User: The target is the core domain of the phenylalanyl-tRNA synthetase beta chain from an endopterygote insect, an enzyme subunit that helps load phenylalanine onto its tRNA. The binder is a 65-residue minibinder.
Target sequence: MPLPIKLFEIADVVLKDPETEVGARNERRICAVNCNRNAGFEIVHGLLDKIMSLLEVSWSRKKDSVGYYLKAANDPAYFPGRCAHVICHGTIVGKIGVLHPDVLGKFELSNPCSVLELNIQQFV
Starting binder sequence: QSYKATFKLYFIPSDDDDDDELRSDTLEVIGKSPEEARAKGERKIEIYKEVMNLKYAEFIEVKPQ

Folding the sequences together gives this model.
């Protein structure tokens, strides 16, 4: 697949939810991936900023519940030290970061990739 | 008129690796003036130092877009 690889999807996912009558619920999510010679973390971070701008949520340097911010996170699917949770209105709504080389190998990708995943259900 | 500020980013290697080689990436930021574009980039650099193991960044240029 030629470079750059840029993928973007908005979709509903079905989650197990024992609190509902049918045991499941839908959750609206955005997923974006950028793969190139460089991981291009800024591309997916810029996309996060644009999405939040469209949702009228301000970046919060004070890390308060009025806006959004990033918090360093650990996830084995991501390169160590290159993963953060997206916190919006005081809750974790997603992840952003650079994929671990082991994940790239499983998908037969030979180039660095950055990913953004957001749960936007609260805005639906 | 918009302006594009460009920075080179240098990330800390993973502690689990014996590799001391810095990993790098490029940051490009758009603003309504050269000063705004650069300031936006510097705010992102501060964030990345906090949450993405950015060691340091190098300002490259600001150009009209």
């Amino acid at each position: 697949m030629p470079l750059p690889i840029k993928l973007f999807e908005i979709a509903d996912v079905v989650l197990k939810d024992p609190e509902t009558e049918v045991g499941a619920r839908n959750e609206r999510r955005i997923c974006a991936v950028n793969c190139n010679r460089n991981a291009g973390f800024e591309i997916v971070h810029g996309l996060l900023d644009k999405i939040m701008s469209l949702l009228e949520v301000s970046w919060s340097r004070k890390k308060d519940s009025v806006g959004y911010y990033l918090k360093a996170a650990n996830d084995p699917a991501y390169f160590p030290g290159r993963c953060a949770h997206v916190i919006c209105h005081g809750t974790i709504v997603g992840k952003i970061g650079v994929l671990h080389p082991d994940v790239l190998g499983k998908f037969e990708l030979s180039n660095p990739c950055s990913v953004l995943e957001l749960n936007i259900q609260q805005f639906v | 008129q918009s302006y594009k500020a460009t920075f080179k980013l240098y990330f800390i290697p993973s502690d689990d690796d014996d590799d001391d080689e810095l990993r790098s990436d490029t940051l490009e930021v758009i603003g309504k003036s050269p000063e705004e574009a650069r300031a936006k980039g510097e705010r992102k650099i501060e964030i990345y130092k906090e949450v993405m193991n950015l060691k340091y960044a190098e300002f490259i240029e600001v150009k009209p877009q």
What does the binding site look like?

Model: It is a mixed surface. Target helices supply Phe41, Glu42, His45 and Asp49; strands supply Leu70, Lys71, Ala72, Cys83, Ala84 and Val98; loops add Asn38, Trp59, Lys63, Phe79, Gly81 and Arg82. So greasy patches sit among charged residues. The binder covers them with two strands, a helix and the loops beside them. All structures and binding outcomes discussed here come from a structure prediction model; none is a laboratory measurement.

User: Start with D15P, in the acidic loop after the binder's first strand. What happens to affinity?

Model: Predicted affinity increases, so D15P is carried forward. The binder's Asp15 has no steady contact, and Pro15 only grazes the target's Pro80. Elsewhere, binder Met52 gains a backbone hydrogen bond to target Arg82 and packs on Gly97. Proline stiffens a loop, which may help, but the contacts don't prove it.

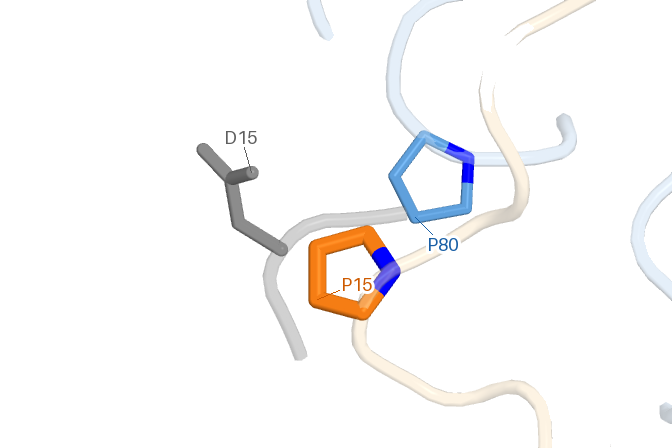
Close-up of D15P near target Pro80, with the old side chain in gray, the new one in orange and the target in blue. Throughout, dashed lines are the polar contacts of just the one model drawn; the text goes by what most predictions agree on, which may be fewer bonds.

User: Next, S14L + D25N: one mutation in that same loop, one on the second strand. How does the pair rank against the best design so far?

Model: Level with it, by prediction, so neither mutation is kept. Leu14 holds the target's Phe79, as Ser14 does, and adds Arg82. Asp25 packs on target Asn38 and bonds to the backbone of Gly40, but sits near the like charge of Glu42. Asn25 escapes that repulsion yet only brushes Asn38. Gains and losses may cancel; the pair can't be separated.

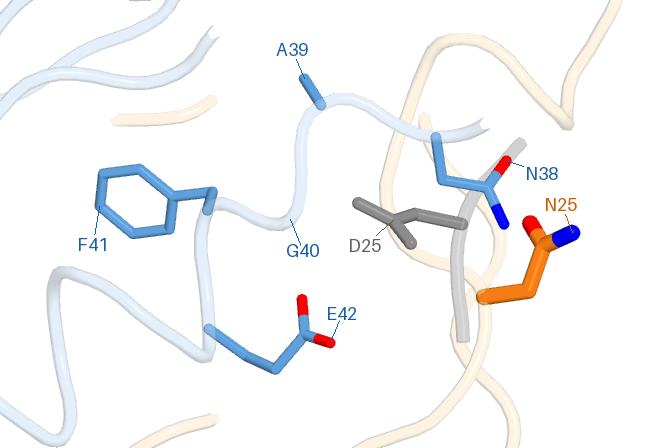
Close-up of D25N beside target Asn38, Ala39, Gly40, Phe41 and Glu42.

User: Now D16N + N53E, in the acidic loop and in the loop after the helix. Up, down or flat?

Model: Down, and by a large margin in the prediction; the best design so far stands. In that design Asn53 packs on the target's Gly81, while Asp16 just grazes Pro80 and His100. The variant's modelled pose is too uncertain to read contacts from, so the cause stays open, as does each mutation's share.

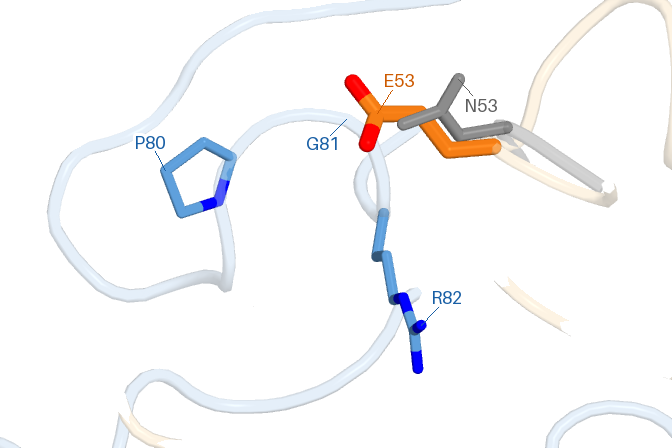
Close-up of N53E near target Pro80, Gly81 and Arg82.

User: Take F11Y + D25N, on neighbouring strands. Gain, loss or neutral?

Model: A predicted gain, and both mutations are carried forward. Phe11 packs on the target's Arg82, and Tyr11 touches it only lightly. Asn25 gives up the bond to Gly40's backbone but still packs on Asn38, without a negative charge facing Glu42. Relief of that repulsion is a plausible reason, though D25N also appears in the level S14L pair, so the credit stays shared.

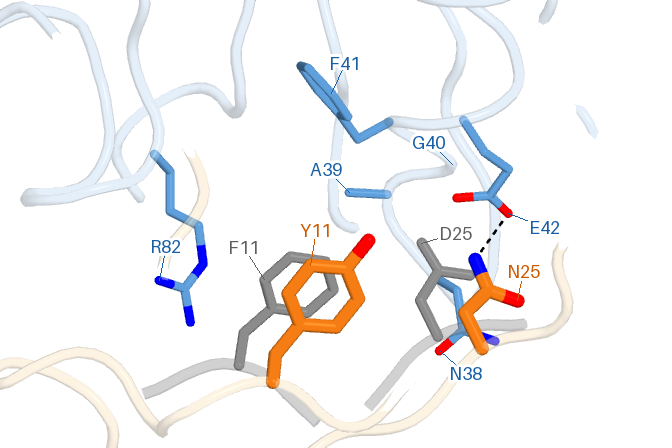
Close-up of F11Y and D25N near target Asn38, Ala39, Gly40, Phe41, Glu42 and Arg82.

User: Back in the acidic loop, does D16V make the binder hold on more tightly?

Model: Seemingly not; its predicted grip stays similar, and the mutation is not kept. Asp16 merely skims the target's Phe79, Pro80 and His100, whereas Val16 packs on Phe79 and Pro101. That looks like a better greasy match, but the model shows no benefit, and the contacts don't say why.

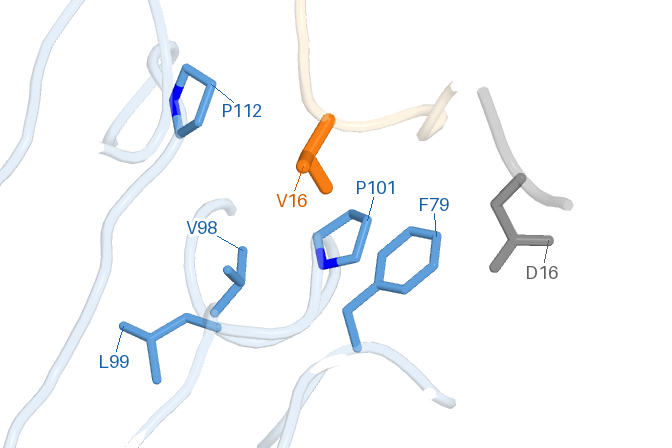
Close-up of D16V near target Phe79, Val98, Leu99, Pro101 and Pro112, with the old binder laid onto the new pose.

User: M52Y puts an aromatic ring in the loop that ends the helix. What is its effect on affinity?

Model: Predicted affinity decreases, so Met52 stays. Met52 packs on the target's Phe41 and Arg82 and makes a backbone hydrogen bond to Arg82. Tyr52 keeps the packing and adds Val98, but that bond disappears, along with Ile12's backbone bond to Arg82 and Ser14's packing on Phe79. The bulkier ring probably fits less well here.

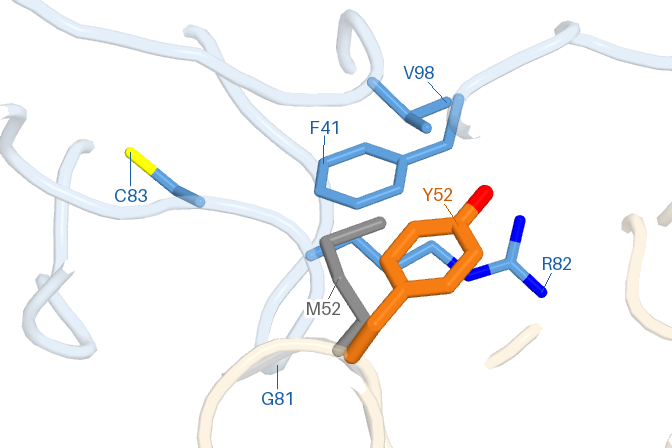
Close-up of M52Y near target Phe41, Gly81, Arg82, Cys83 and Val98.

User: Where does E50Y, on the helix, rank against the best design so far?

Model: Far below it, in the prediction, and it is dropped. Glu50 forms a salt bridge with the target's Lys63. Tyr50 still packs on Lys63 but has no negative charge to pair with it, which is the likely reason for the loss.

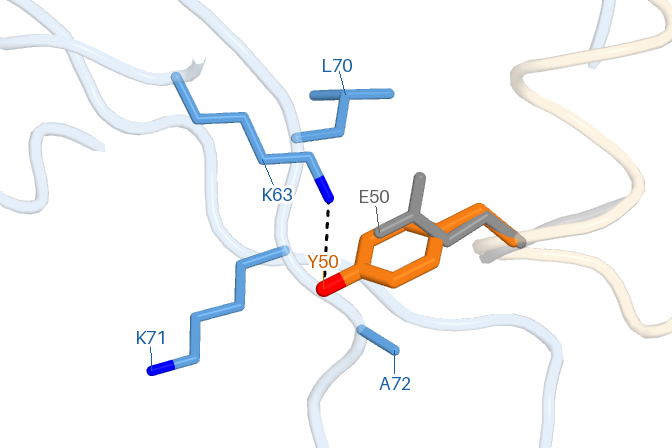
Close-up of E50Y near target Lys63, Leu70, Lys71 and Ala72.

User: I12L swaps one greasy residue for another at the end of the first strand. Up, down or flat?

Model: Up, the model predicts, and Leu12 is carried forward. It makes no steady contact itself, and Ile12's backbone bond to the target's Arg82 is gone. The improvement shows up next door: Leu9 now packs on the target's Glu42, while Tyr11 hydrogen-bonds to Glu42 and packs on Arg82. The effect therefore seems indirect, perhaps a small shift of the strand.

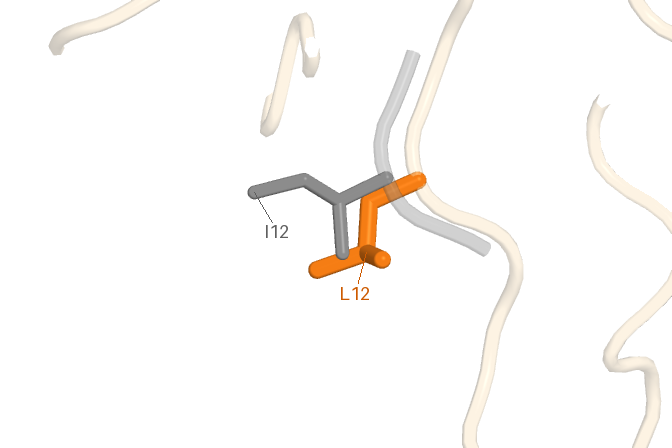
Close-up of I12L, where no target residue is close enough to be drawn.

User: Return to Met52 with M52T, a much smaller side chain. Gain, loss or neutral?

Model: A loss, and a large one by prediction; Met52 stays. Met52 packs on the target's Phe41, Arg82, Cys83, Ala84 and Gly97, and bonds to Arg82 through its backbone. Thr52 keeps only Phe41. A short, more polar side chain probably can't fill this greasy spot.

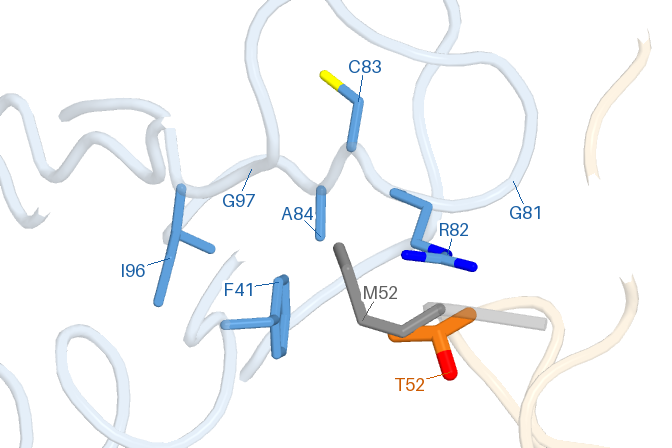
Close-up of M52T near target Phe41, Gly81, Arg82, Cys83, Ala84, Ile96 and Gly97.

User: N25Y + I47V changes the second strand and the helix together. Does the variant grip more tightly?

Model: Seemingly not; its predicted grip loosens, and both mutations are dropped. Asn25 hydrogen-bonds to the target's Asn38 and Glu42, but Tyr25 only packs on Asn38. Val47 keeps Ile47's packing on Trp59 and adds Leu70. Leu9 and Tyr11 also lose Glu42. The lost polar contacts may matter most, but the pair isn't separated.

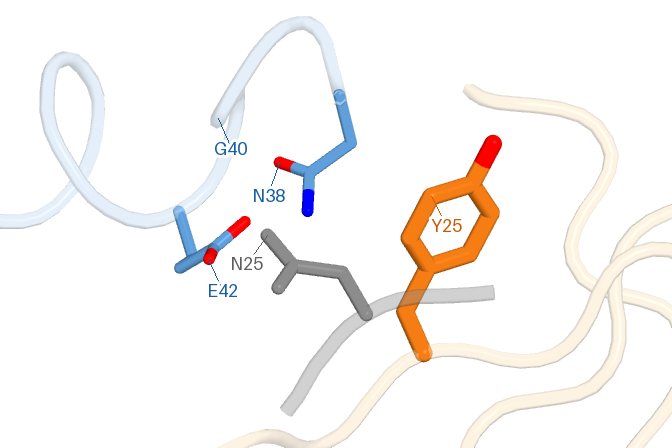
Close-up of N25Y near target Asn38, Gly40 and Glu42.

User: S14L comes back, this time with S24E on the second strand. What happens to affinity?

Model: Predicted affinity increases, and both mutations are carried forward. Leu14 packs on the target's Phe79 and Arg82, where Ser14 reaches only Phe79. Glu24 has no steady contact. Arg43 also gains a salt bridge with the target's Asp49. Extra greasy cover on Phe79 is a reasonable explanation, but S14L was level when paired with D25N, so its own share is uncertain.

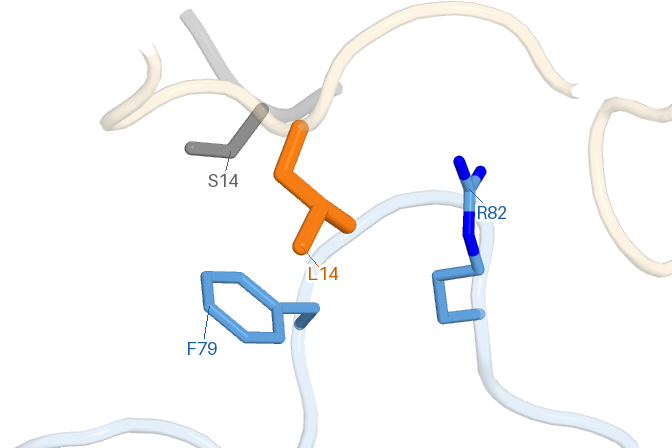
Close-up of S14L near target Phe79 and Arg82.

User: How does R43H + M52L, on the helix and the loop after it, rank against the best design so far?

Model: Far below, by prediction, and neither mutation is kept. Arg43 packs on the target's Trp59 and pairs with Asp49; His43 keeps only the packing. Leu52 retains Met52's contacts with Phe41 and Arg82, including the backbone bond. Leu9 and Tyr11 lose Glu42. The missing salt bridge may contribute, but the two mutations can't be told apart.

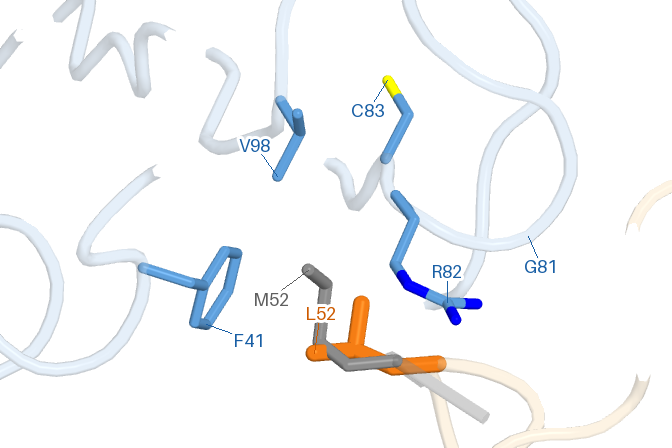
Close-up of M52L near target Phe41, Gly81, Arg82, Cys83 and Val98.

User: Try D17M + R23Q, in the acidic loop and on the second strand. Up, down or flat?

Model: Flat in the prediction, so the best design so far is unchanged. Neither original residue has a steady contact. Met17 packs on the target's Phe79 and Gln23 grazes Arg82. Both residues probably sit at the rim, where an added touch counts for little.

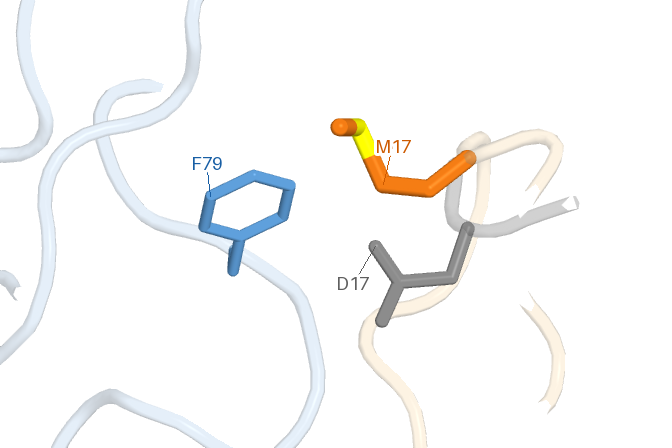
Close-up of D17M near target Phe79.

User: V51F enlarges a greasy side chain on the helix. Gain, loss or neutral?

Model: A large predicted loss; Val51 stays. Both Val51 and Phe51 pack on the target's Leu70, Lys71, Ala72 and Ala84. With Phe51, though, Lys44 loses its packing on His45, Ile47 leaves Leu70 and Asn53 moves from Gly81 to Arg82. The larger ring probably crowds a snug spot and disturbs its neighbours.

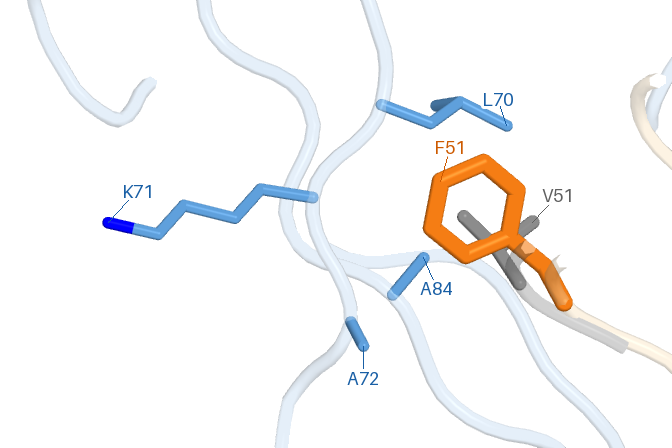
Close-up of V51F near target Leu70, Lys71, Ala72 and Ala84.

User: E50M + V51H + M52Y + N53W rewrites the whole end of the helix. Does it hold on more tightly?

Model: Seemingly not; its grip is predicted to loosen greatly, and all four mutations are dropped. The originals supply a salt bridge to the target's Lys63, packing around Leu70 and Ala84, contacts with Phe41 and Arg82, and packing on Gly81. The variant has no reliable modelled pose, so no single mutation can be blamed.

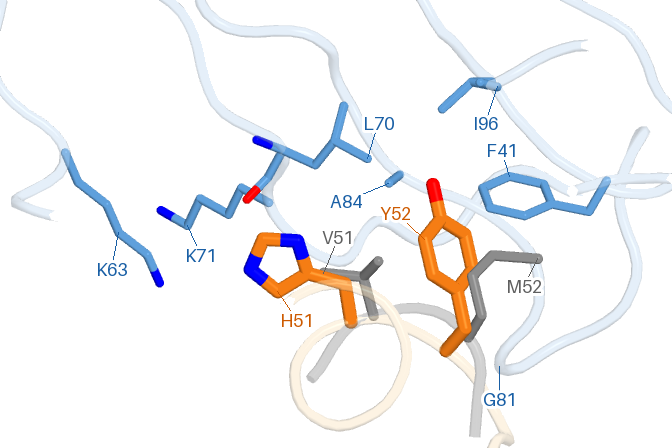
Close-up of V51H and M52Y near target Phe41, Lys63, Leu70, Lys71, Gly81, Ala84 and Ile96, with the variant laid onto the earlier design's pose.

User: L9R puts a positive charge on the first strand, near the target's Glu42. What is the effect on affinity?

Model: Predicted affinity decreases sharply, so Leu9 stays. Leu9 packs on Glu42, and Arg9 does form a salt bridge with it. But Tyr11 and Asn25 lose their hydrogen bonds to Glu42, and Asn25 loses Asn38 too. One new charge pair apparently doesn't repay that lost network.

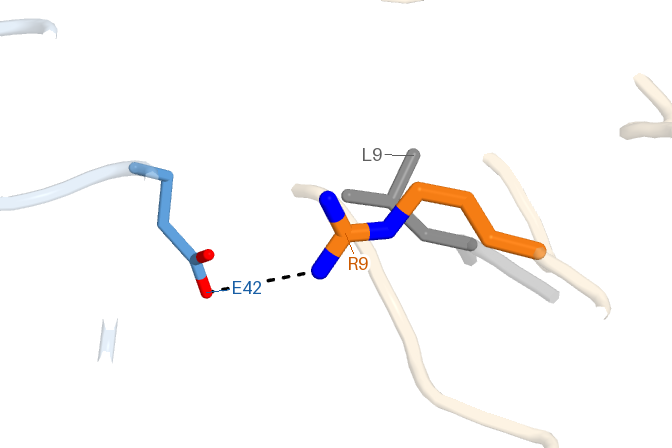
Close-up of L9R near target Glu42.

User: D16N + E46D + I47T + N53E mixes two loop mutations with two on the helix. How does it rank against the best design so far?

Model: Above it, by prediction, and all four mutations are carried forward. Glu53 packs on the target's Gly81, as Asn53 does, and adds packing and a salt bridge with Arg82. Asn16 keeps Asp16's packing on Phe79. Thr47 keeps Leu70 but loses Trp59, and residue 46 has no steady contact either way. The new charge pair is a likely help, yet D16N + N53E fell far behind in an earlier background, so the credit stays with the group.

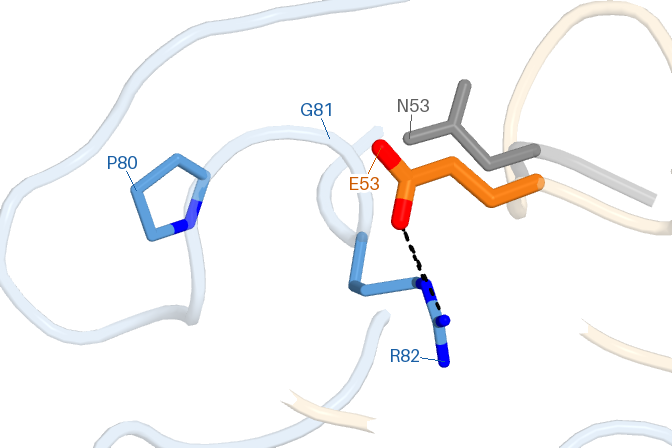
Close-up of N53E near target Pro80, Gly81 and Arg82.

User: L14R + E53T alters both loops that touch the target's Arg82. Up, down or flat?

Model: Down, the model predicts, and both mutations are dropped. Leu14 packs on Phe79, Arg82 and Val98; Arg14 keeps only Phe79. Thr53 holds Gly81 and hydrogen-bonds to Arg82, but the salt bridge is gone. Swapping greasy and negative side chains for positive and neutral ones seems a poor match for Arg82, though the shares are unknown.

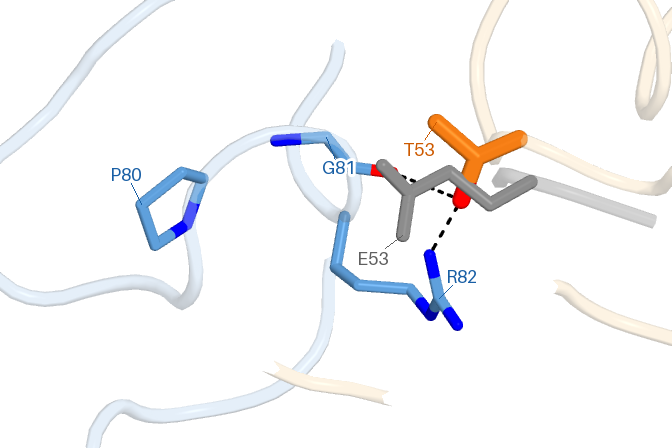
Close-up of E53T near target Pro80, Gly81 and Arg82.

User: And L12Y, at the end of the first strand. Gain, loss or neutral?

Model: Neutral, in the prediction, so Leu12 stays. Both residues make the same backbone hydrogen bond to the target's Arg82, which may be why the side chain matters little here. Glu53's salt bridge with Arg82 is missing from this model, without a visible penalty.

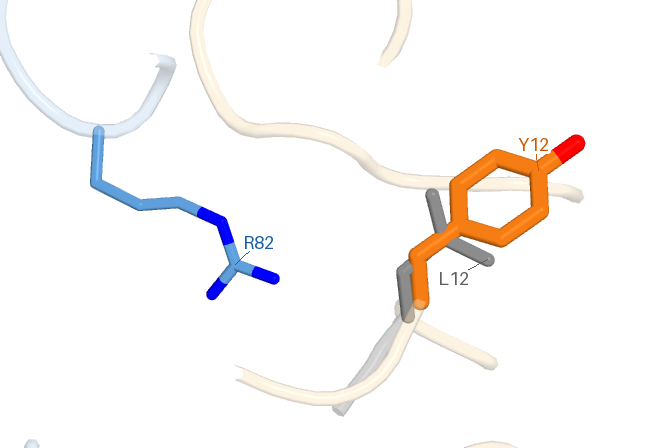
Close-up of L12Y near target Arg82.

User: Which design ends up best, then?

Model: The one from the D16N + E46D + I47T + N53E step, which also carries D15P, F11Y, D25N, I12L, S14L and S24E. It is predicted to bind far better than the starting design, with a confident modelled interface.
Final binder sequence: QSYKATFKLYYLPLPNDDDDELRENTLEVIGKSPEEARAKGERKIDTYKEVMELKYAEFIEVKPQ

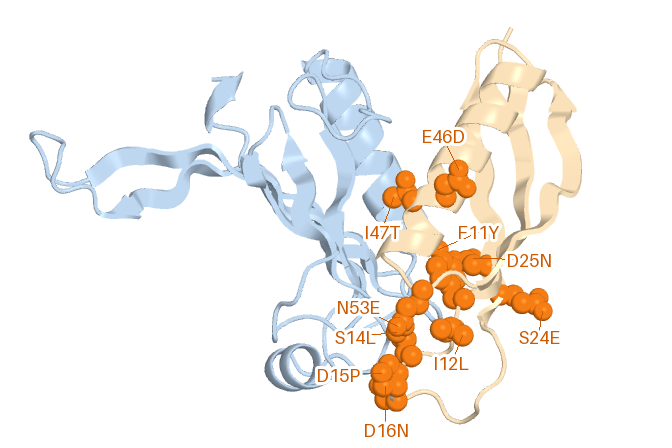
The whole final complex, with the target in pale blue, the binder in pale orange and the side chains that differ from the start as orange spheres.

User: What does this target want from a binder?

Model: The predictions favor keeping the helix end and its loop intact. Position 52 wants methionine's long, flexible, greasy side chain against Phe41 and Arg82: Tyr and Thr each lose alone, and Leu loses alongside R43H. Position 51 wants a compact greasy residue beside Leu70 and Ala84, since Phe costs a lot. Position 50 wants a negative charge for Lys63.

Around Glu42, the model favors a cooperative patch: greasy Leu9, with Tyr11 and Asn25 hydrogen-bonding. Arg9 is best avoided, and Tyr25 looks doubtful, though it was tried only with I47V.

Near Phe79 and Arg82, a greasy residue at 14 and a negative one at 53 look favorable, but both rest on combined mutations. Pro15 and Leu12 each help on their own, for reasons the contacts only hint at. The acidic loop's other positions seem more forgiving: D16V is level, as is D17M alongside R23Q. The broader lesson is that a new contact is not enough if it disturbs the contacts around it.